The target was a 4-fold beta flower domain-containing protein.

Target sequence: METTLYDHKGNPVCYLENDGIFYLFDGKQAGYIEENIVYAFTGHHLGWFEEGWIRDHKGRRVFYTSSATGSGPVTPTRHAKPLKASKRGPIKKEIRHRPRVKPVKSSSWSALSGEMFFYQ

Starting minibinder sequence: MITIEELLDQIKEVFEDGKKNKKGVKEQLKHIRKELESFFDEDDADDFFEIVQRMIESNSEKILKRLLKDIKEFLQ

Here is the predicted structure of the unmutated complex.
């Protein structure tokens, strides 16, 4: 089972596999999830995955999925997914940083909605 | 107040200078932070500036190109 993540313009950016890894469509591993907490491979805490949304440290929307619920920004029409390239080999997970305190949810979009989210 | 293109050029320049000397671009980075605050609120400027720092740390042209594209699209 996979979950496709879309940015604020409806572009498919990555997909989440059952192994907890976010893959870009070129096969690169972008980040991972532990329970509902989103991390970069450098160990940086990036945000939370809840109710079909990924939100950043300020509670702003970063990605939506087909299961996104609740009030918030209107989700754009989803664009067609590209073909998935072969998955690249595993990336070493560095020691995780302590998760930040979860903020109040915002109705706005993050300026980093898209692949840039994972480069923090 | 500088133009959008001048901001993008400053980001390109700090990337190229940072390839030669990462510690030598500290003042350019302070200037870019101030310029980002003239275009974005504090929260968005923080986000973009963190990416600028990651771009310099990693010497990544991929991050540079994505960052320039995203800033341009956001402001236009």
């Amino acid at each position: 089972m996979e979950t496709t993540l879309y940015d604020h313009k409806g572009n498919p950016v990555c997909y989440l596999e059952n192994d907890g890894i976010f893959y870009l469509f070129d096969g690169k591993q972008a980040g991972y999830i532990e329970e509902n907490i989103v991390y970069a491979f450098t160990g940086h805490h990036l945000g939370w995955f809840e109710e079909g949304w990924i939100r950043d440290h300020k509670g702003r929307r970063v990605f939506y999925t087909s299961s996104a619920t609740g009030s918030g920004p209107v989700t754009p029409t989803r664009h067609a997914k590209p073909l998935k390239a072969s998955k690249r080999g595993p990336i070493k997970k560095e020691i995780r940083h302590r998760p930040r305190v979860k903020p109040v949810k915002s109705s706005s979009w993050s300026a980093l909605s898209g692949e840039m989210f994972f480069y923090q | 107040m500088i133009t959008i293109e001048e901001l993008l050029d400053q980001i390109k320049e700090v990337f190229e200078d940072g390839k030669k000397n990462k510690k030598g671009v500290k003042e350019q980075l302070k200037h870019i932070r101030k310029e980002l605050e003239s275009f974005f609120d504090e929260d968005d400027a923080d986000d973009f500036f963190e990416i600028v720092q990651r771009m310099i740390e990693s010497n990544s042209e991929k991050i540079l190109k994505r960052l320039l594209k995203d800033i341009k699209e956001f402001l236009q």

All structures and binding effects described here were predicted by a model, and experiments might show otherwise.

The first trial, Ile51→Val + Asp70→Glu, raised predicted affinity. In the binder's third helix, Ile51 had touched the target's Leu112, Met116, Tyr119 and Gln120; the smaller valine kept only Leu112. In the fourth helix, Glu70 lay against target Met116, as the aspartate had. Nearby, binder Phe48 gained contact with target Met116 and binder Arg54 with target Tyr119, while binder Asp43 lost a backbone hydrogen bond to target Lys58. Trimming position 51 may have let its neighbours settle closer, but neither substitution was tested alone. This variant became the template, the best design so far and the basis for further substitutions.

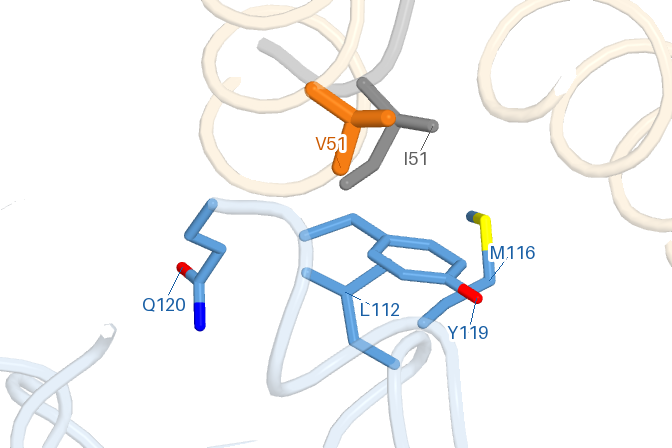
Ile51→Val, with the old side chain in gray, the new one in orange, and target Leu112, Met116, Tyr119 and Gln120 in blue. The close-ups each come from a single predicted structure, whose polar contacts are dashed; the description keeps to bonds found in a majority of the models.

Ile63→Gln caused a large predicted loss. Ile63, in the binder's fourth helix, had rested against target Tyr119, and with glutamine there the binder could not be placed reliably. A branched hydrocarbon suits an aromatic neighbour, whereas an amide is costly to bury without hydrogen-bond partners, so the site probably needed a nonpolar side chain. Isoleucine stayed.

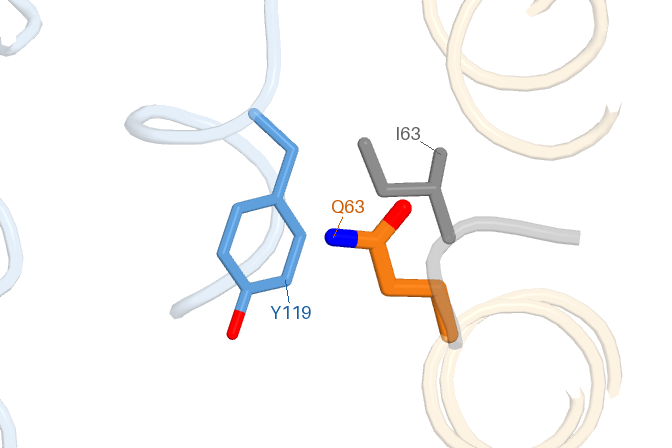
Ile63→Gln beside target Tyr119.

With Glu50→Asp, predicted affinity was essentially unchanged. The template's glutamate formed a salt bridge with target Arg100, while the shorter aspartate touched target Gln120 instead. Binder Arg54 also lost its packing against target His44, as did binder Arg66 against target Tyr119. The Arg100 bridge therefore seemed either to contribute little or to be easily compensated. The template was retained.

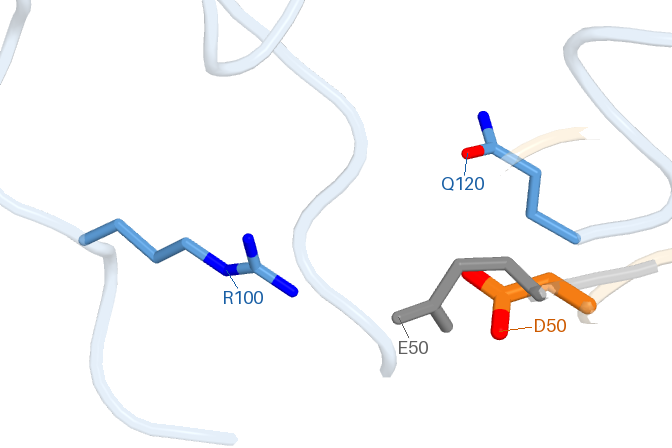
Glu50→Asp with target Arg100 and Gln120.

Asp47→His + Phe48→Tyr was expected to hurt binding. Binder Asp47 had formed salt bridges with target Lys58 and Arg60, and binder Phe48 had sat on a nonpolar patch made by the target's Ala111, Leu112 and Met116. The variant gave no dependable model of the complex. Histidine would remove the negative charge and tyrosine would bring a hydroxyl to a greasy surface, so either could have been responsible. Both were dropped.

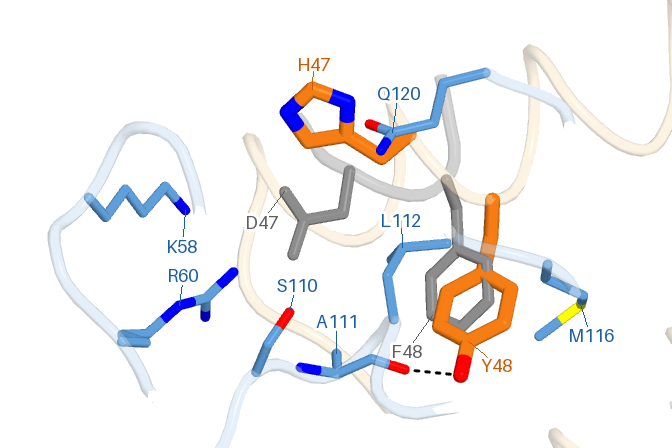
Asp47→His + Phe48→Tyr among target residues including Lys58, Arg60, Ala111, Leu112 and Met116.

Predicted affinity fell sharply with Val51→Leu + Arg54→Lys. In the template, Val51 touched target Leu112, while binder Arg54 lay along the target's His44, Tyr119 and Gln120, hydrogen-bonding to His44 and to the Gln120 backbone. How the variant would sit was uncertain. Lysine keeps the charge but lacks arginine's flat, hydrogen-bonding guanidinium group, and leucine may have crowded its neighbours. The two effects could not be separated, and neither substitution was kept.

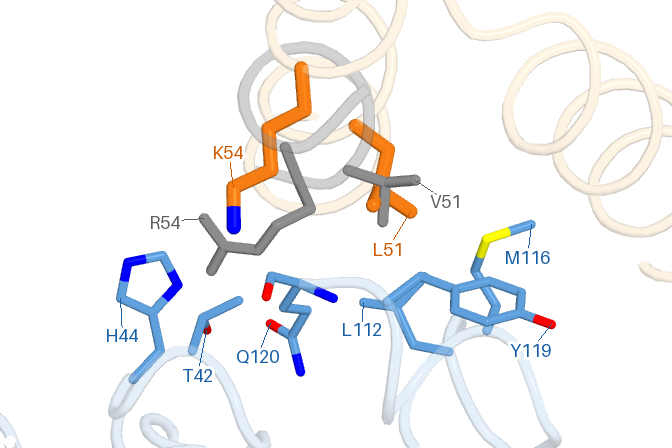
Val51→Leu + Arg54→Lys with target Thr42, His44, Leu112, Met116, Tyr119 and Gln120.

Asp47→Met produced a predicted loss. Methionine touched the target's Asp56, Lys58 and Leu112 and removed the close approach of like charges between binder Asp47 and target Asp56, but it gave up the salt bridges to Lys58 and Arg60. New bridges from binder Asp43 to target Lys58 and from binder Lys62 to target Glu115 did not make up the difference. In this arrangement, the aspartate's attractions apparently outweighed its repulsion, and it stayed.

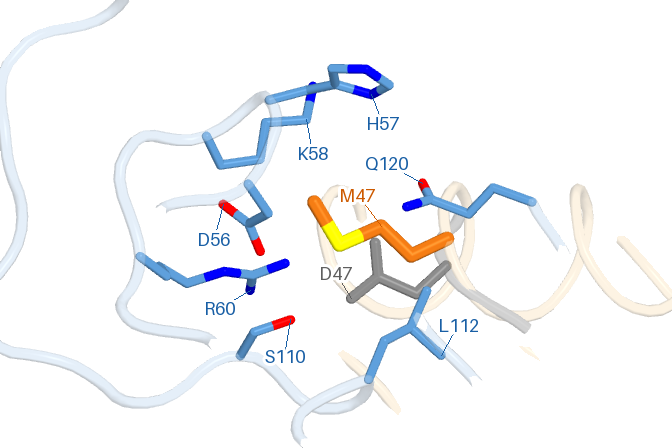
Asp47→Met near target residues including Asp56, Lys58, Arg60 and Leu112.

Asp47→Tyr + Leu67→Trp left predicted affinity about level. Tyr47 touched target Leu112 and Gln120 and hydrogen-bonded to the target backbone at Met116 and Gln120, while Trp67 kept leucine's contact with Met116. The binder shifted: its Phe40 reached target Ala111, and its Asp41 and Asp43 paired with target Lys58, but its Asp44, Phe48 and Val51 lost contact with target Ala111, Met116 and Leu112, respectively. The acid at position 47 thus seemed replaceable when other contacts compensated. The template did not change.

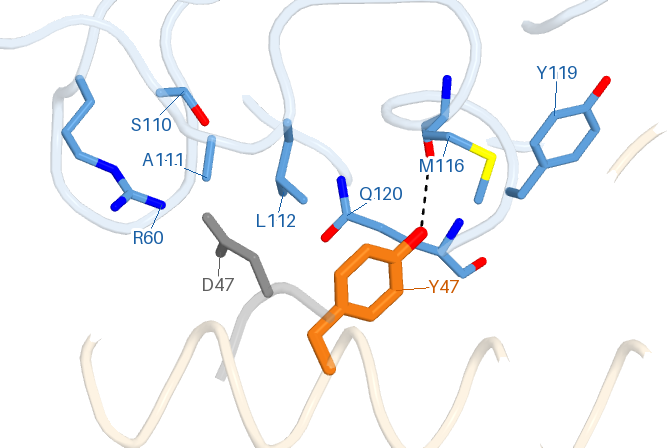
Asp47→Tyr with target residues including Arg60, Leu112, Met116 and Gln120.

A large predicted loss followed Asp47→Trp + Lys62→Asp. No trustworthy placement emerged, leaving only the old contacts as a guide. Tryptophan would add bulk and forfeit the salt bridges to target Lys58 and Arg60. Binder Lys62 had been near the like-charged target Lys28, so an acid might have seemed suitable, but target Glu115 was also nearby and could have repelled it. The pair was set aside with the cause unresolved.

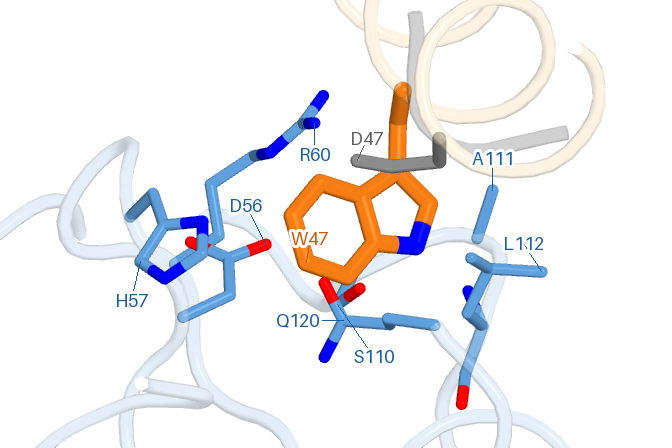
Asp47→Trp amid target residues including Asp56, Arg60, Leu112 and Gln120.

Asp43→Tyr + Arg54→Leu was expected to hurt binding badly. Binder Asp43 had touched target Lys58, and binder Arg54 had hydrogen-bonded to target His44 and the Gln120 backbone. The variant's own contacts could not be established. Leucine's side chain cannot make such bonds, which offered a plausible explanation, although the bulky tyrosine may also have contributed. Neither was carried forward.

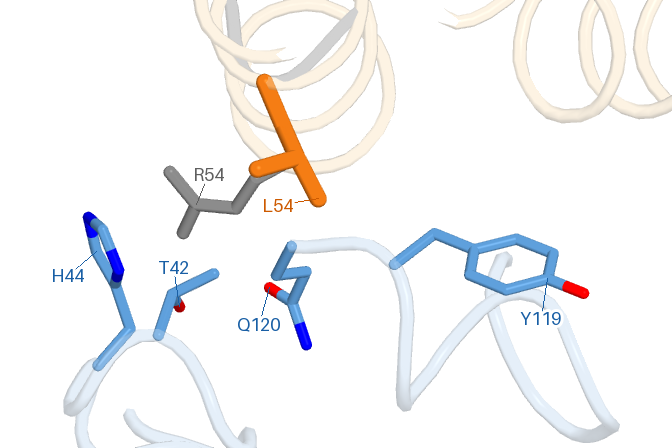
Arg54→Leu, laid onto the template's pose, with target Thr42, His44, Tyr119 and Gln120.

With Arg54→Met + Arg66→Glu, predicted affinity fell steeply. Binder Arg66 had stretched across the target's Glu115, Met116 and Tyr119, forming a salt bridge with Glu115. A glutamate there would set acid against acid, while methionine would remove the side-chain hydrogen bonds at position 54. Both explanations remained inferences, because the model found no convincing arrangement for this variant. The template stood.

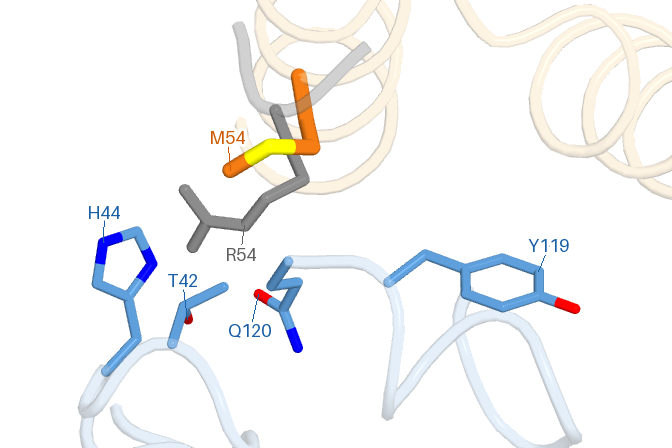
Arg54→Met alongside target Thr42, His44, Tyr119 and Gln120.

Asp44→Met brought a large predicted loss by itself. Binder Asp44 had formed a salt bridge with target Arg60 and touched target Ala111, and without it the binder's position became uncertain. Methionine could offer nonpolar contact but no charge, which suggested that the pairing with Arg60 was an important anchor for the third helix. Aspartate was retained.

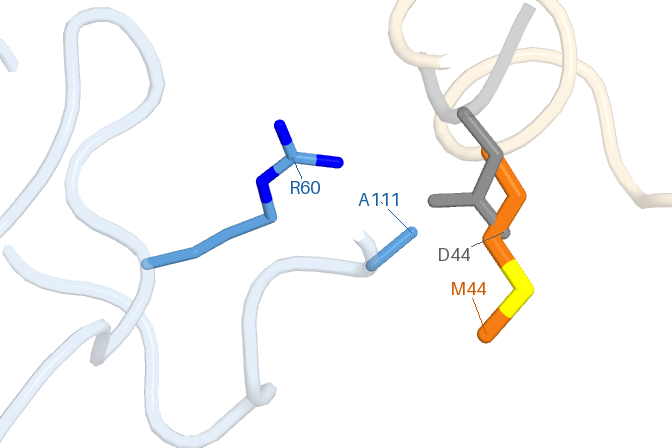
Asp44→Met next to target Arg60 and Ala111.

Arg66→Leu brought a large predicted gain. Leucine touched the same target residues as arginine had, Glu115, Met116 and Tyr119, but without the salt bridge. Binder Lys62 took over the pairing with Glu115 and also hydrogen-bonded to Tyr119. A compact hydrocarbon probably fitted the methionine and the aromatic ring better than a long charged side chain, while the lysine one helical turn away kept the target's acid satisfied. This variant became the template.

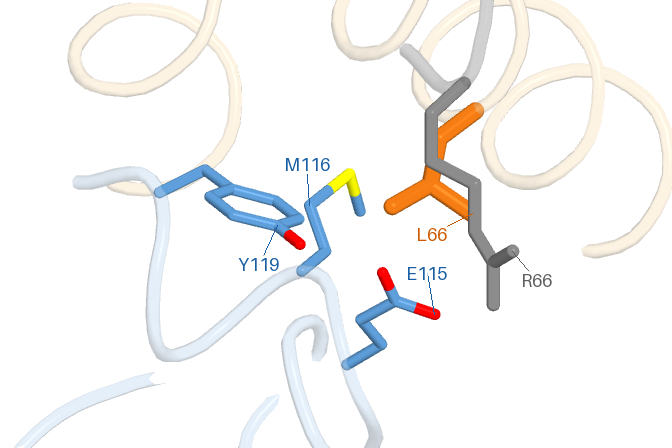
Arg66→Leu against target Glu115, Met116 and Tyr119.

Glu50→Ala was expected to help binding. In the current template, Glu50 only grazed target Arg100 and Gln120, whereas alanine settled against Gln120. Along the same helix, binder Asp43 and Asp46 formed salt bridges with target Lys58, and binder Asp47 released that lysine while keeping target Arg60. Alanine favors helices, and removing a little-used charge from this acidic stretch may also have helped, something the earlier aspartate had not done. Ala50 joined the template.

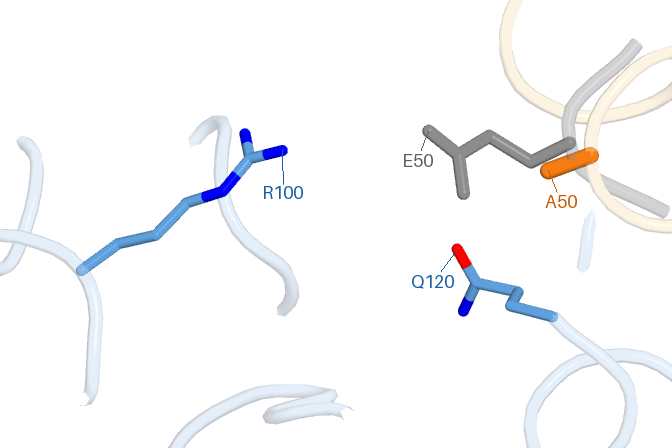
Glu50→Ala with target Arg100 and Gln120.

Predicted affinity fell far with Asp47→Trp + Ile63→Val. Binder Asp47 had bridged to target Arg60 and touched Leu112, and binder Ile63 had met target Tyr119; the variant could not be positioned with any certainty. Tryptophan would remove that bridge, and valine might fall short of the tyrosine. Both trials containing Trp47 had fared poorly, but each carried a second substitution, so the blame was unproven. The pair was discarded.

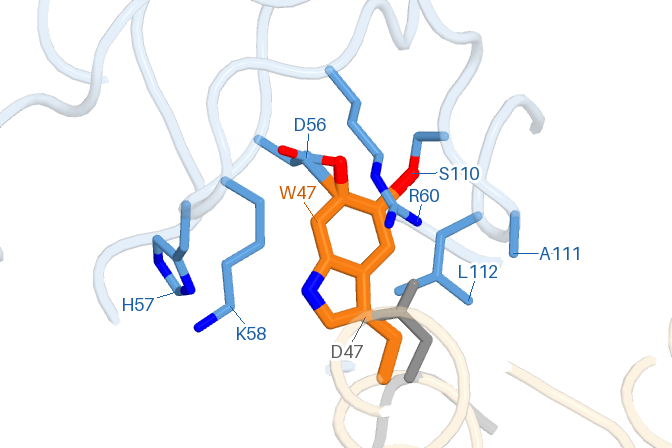
Asp47→Trp among target residues including Asp56, Lys58, Arg60 and Leu112.

Ile4→Val made no appreciable difference to predicted affinity. This position lay in the binder's first helix, and neither side chain made lasting contact with the target. A conservative change away from the interface presumably had little to act on, and the template kept isoleucine.

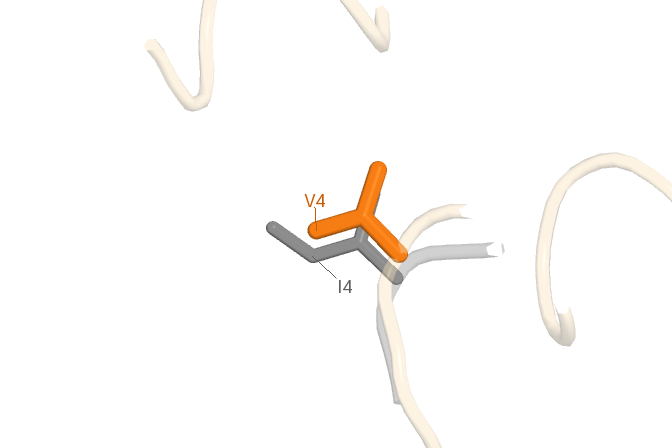
Ile4→Val, with no target residue close enough to be drawn.

Phe48→Tyr + Leu66→Tyr led to a large predicted loss. Binder Tyr48 still touched target Ala111 and Leu112, and binder Tyr66 touched target Glu115 and Tyr119 and hydrogen-bonded to Glu115, but both positions lost target Met116. Binder Ala50 and Phe74 also parted from target Gln120 and Ala111, respectively, although binder Asp47 regained its bridge to target Lys58. The added polar contacts seemed a poor exchange for the nonpolar packing. Neither tyrosine was tested alone, and neither was adopted.

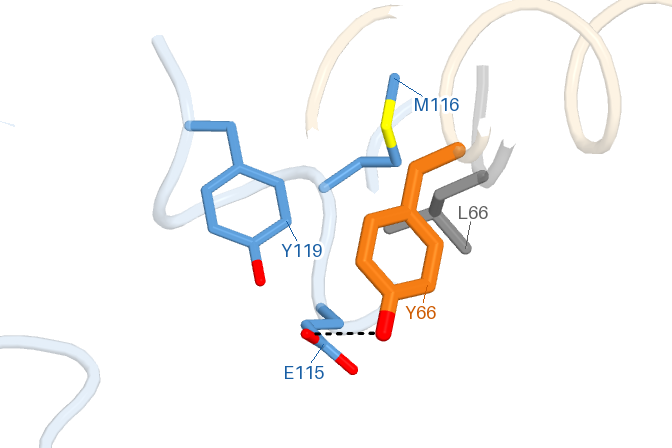
Leu66→Tyr facing target Glu115, Met116 and Tyr119.

The best design overall carried Glu50→Ala + Ile51→Val + Arg66→Leu + Asp70→Glu, with a confidently modelled interface and a large predicted gain over the start.

Final sequence: MITIEELLDQIKEVFEDGKKNKKGVKEQLKHIRKELESFFDEDDADDFFAVVQRMIESNSEKILKLLLKEIKEFLQ

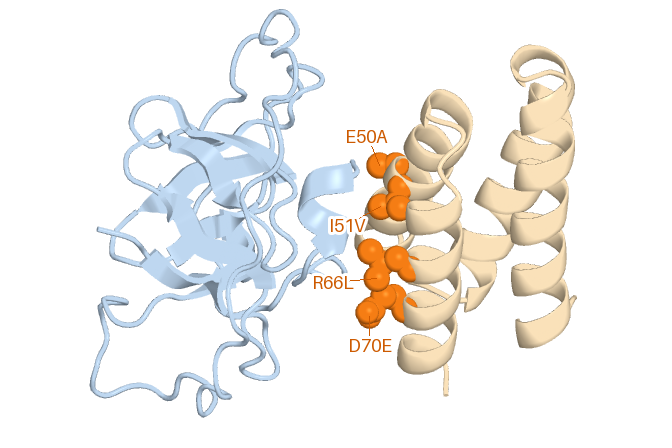
The whole final complex, with the target in pale blue, the binder in pale orange, and side chains that differ from the start as orange spheres.

The predictions favored a binder whose third and fourth helices covered the target's Ala111, Leu112, Met116 and Tyr119 with nonpolar side chains, here Phe48, Val51, Ile63, Leu66 and Phe74. The clearest evidence came from single substitutions: leucine was strongly preferred to arginine at position 66, and isoleucine to glutamine at 63. At binder position 50, beside target Gln120, a small uncharged alanine was preferred to glutamate.

Around that patch, the models favored complementary polar groups. Binder Asp44 and Asp47 paired with target Arg60, binder Asp43 and Asp46 with target Lys58, binder Lys62 with target Glu115, and the untested binder Glu73 with target Lys9. Binder Arg54, hydrogen-bonded to the target backbone at Gln120, also appeared worth keeping, although it was only ever replaced alongside another substitution.

The predictions argued against removing the binder's acid at position 44, removing the one at 47 without compensating contacts, or making position 63 polar. More tentatively, since the evidence came from paired substitutions, they disfavored tryptophan at 47, acids at 62 or 66, and tyrosines at 48 and 66 that gave up contact with target Met116.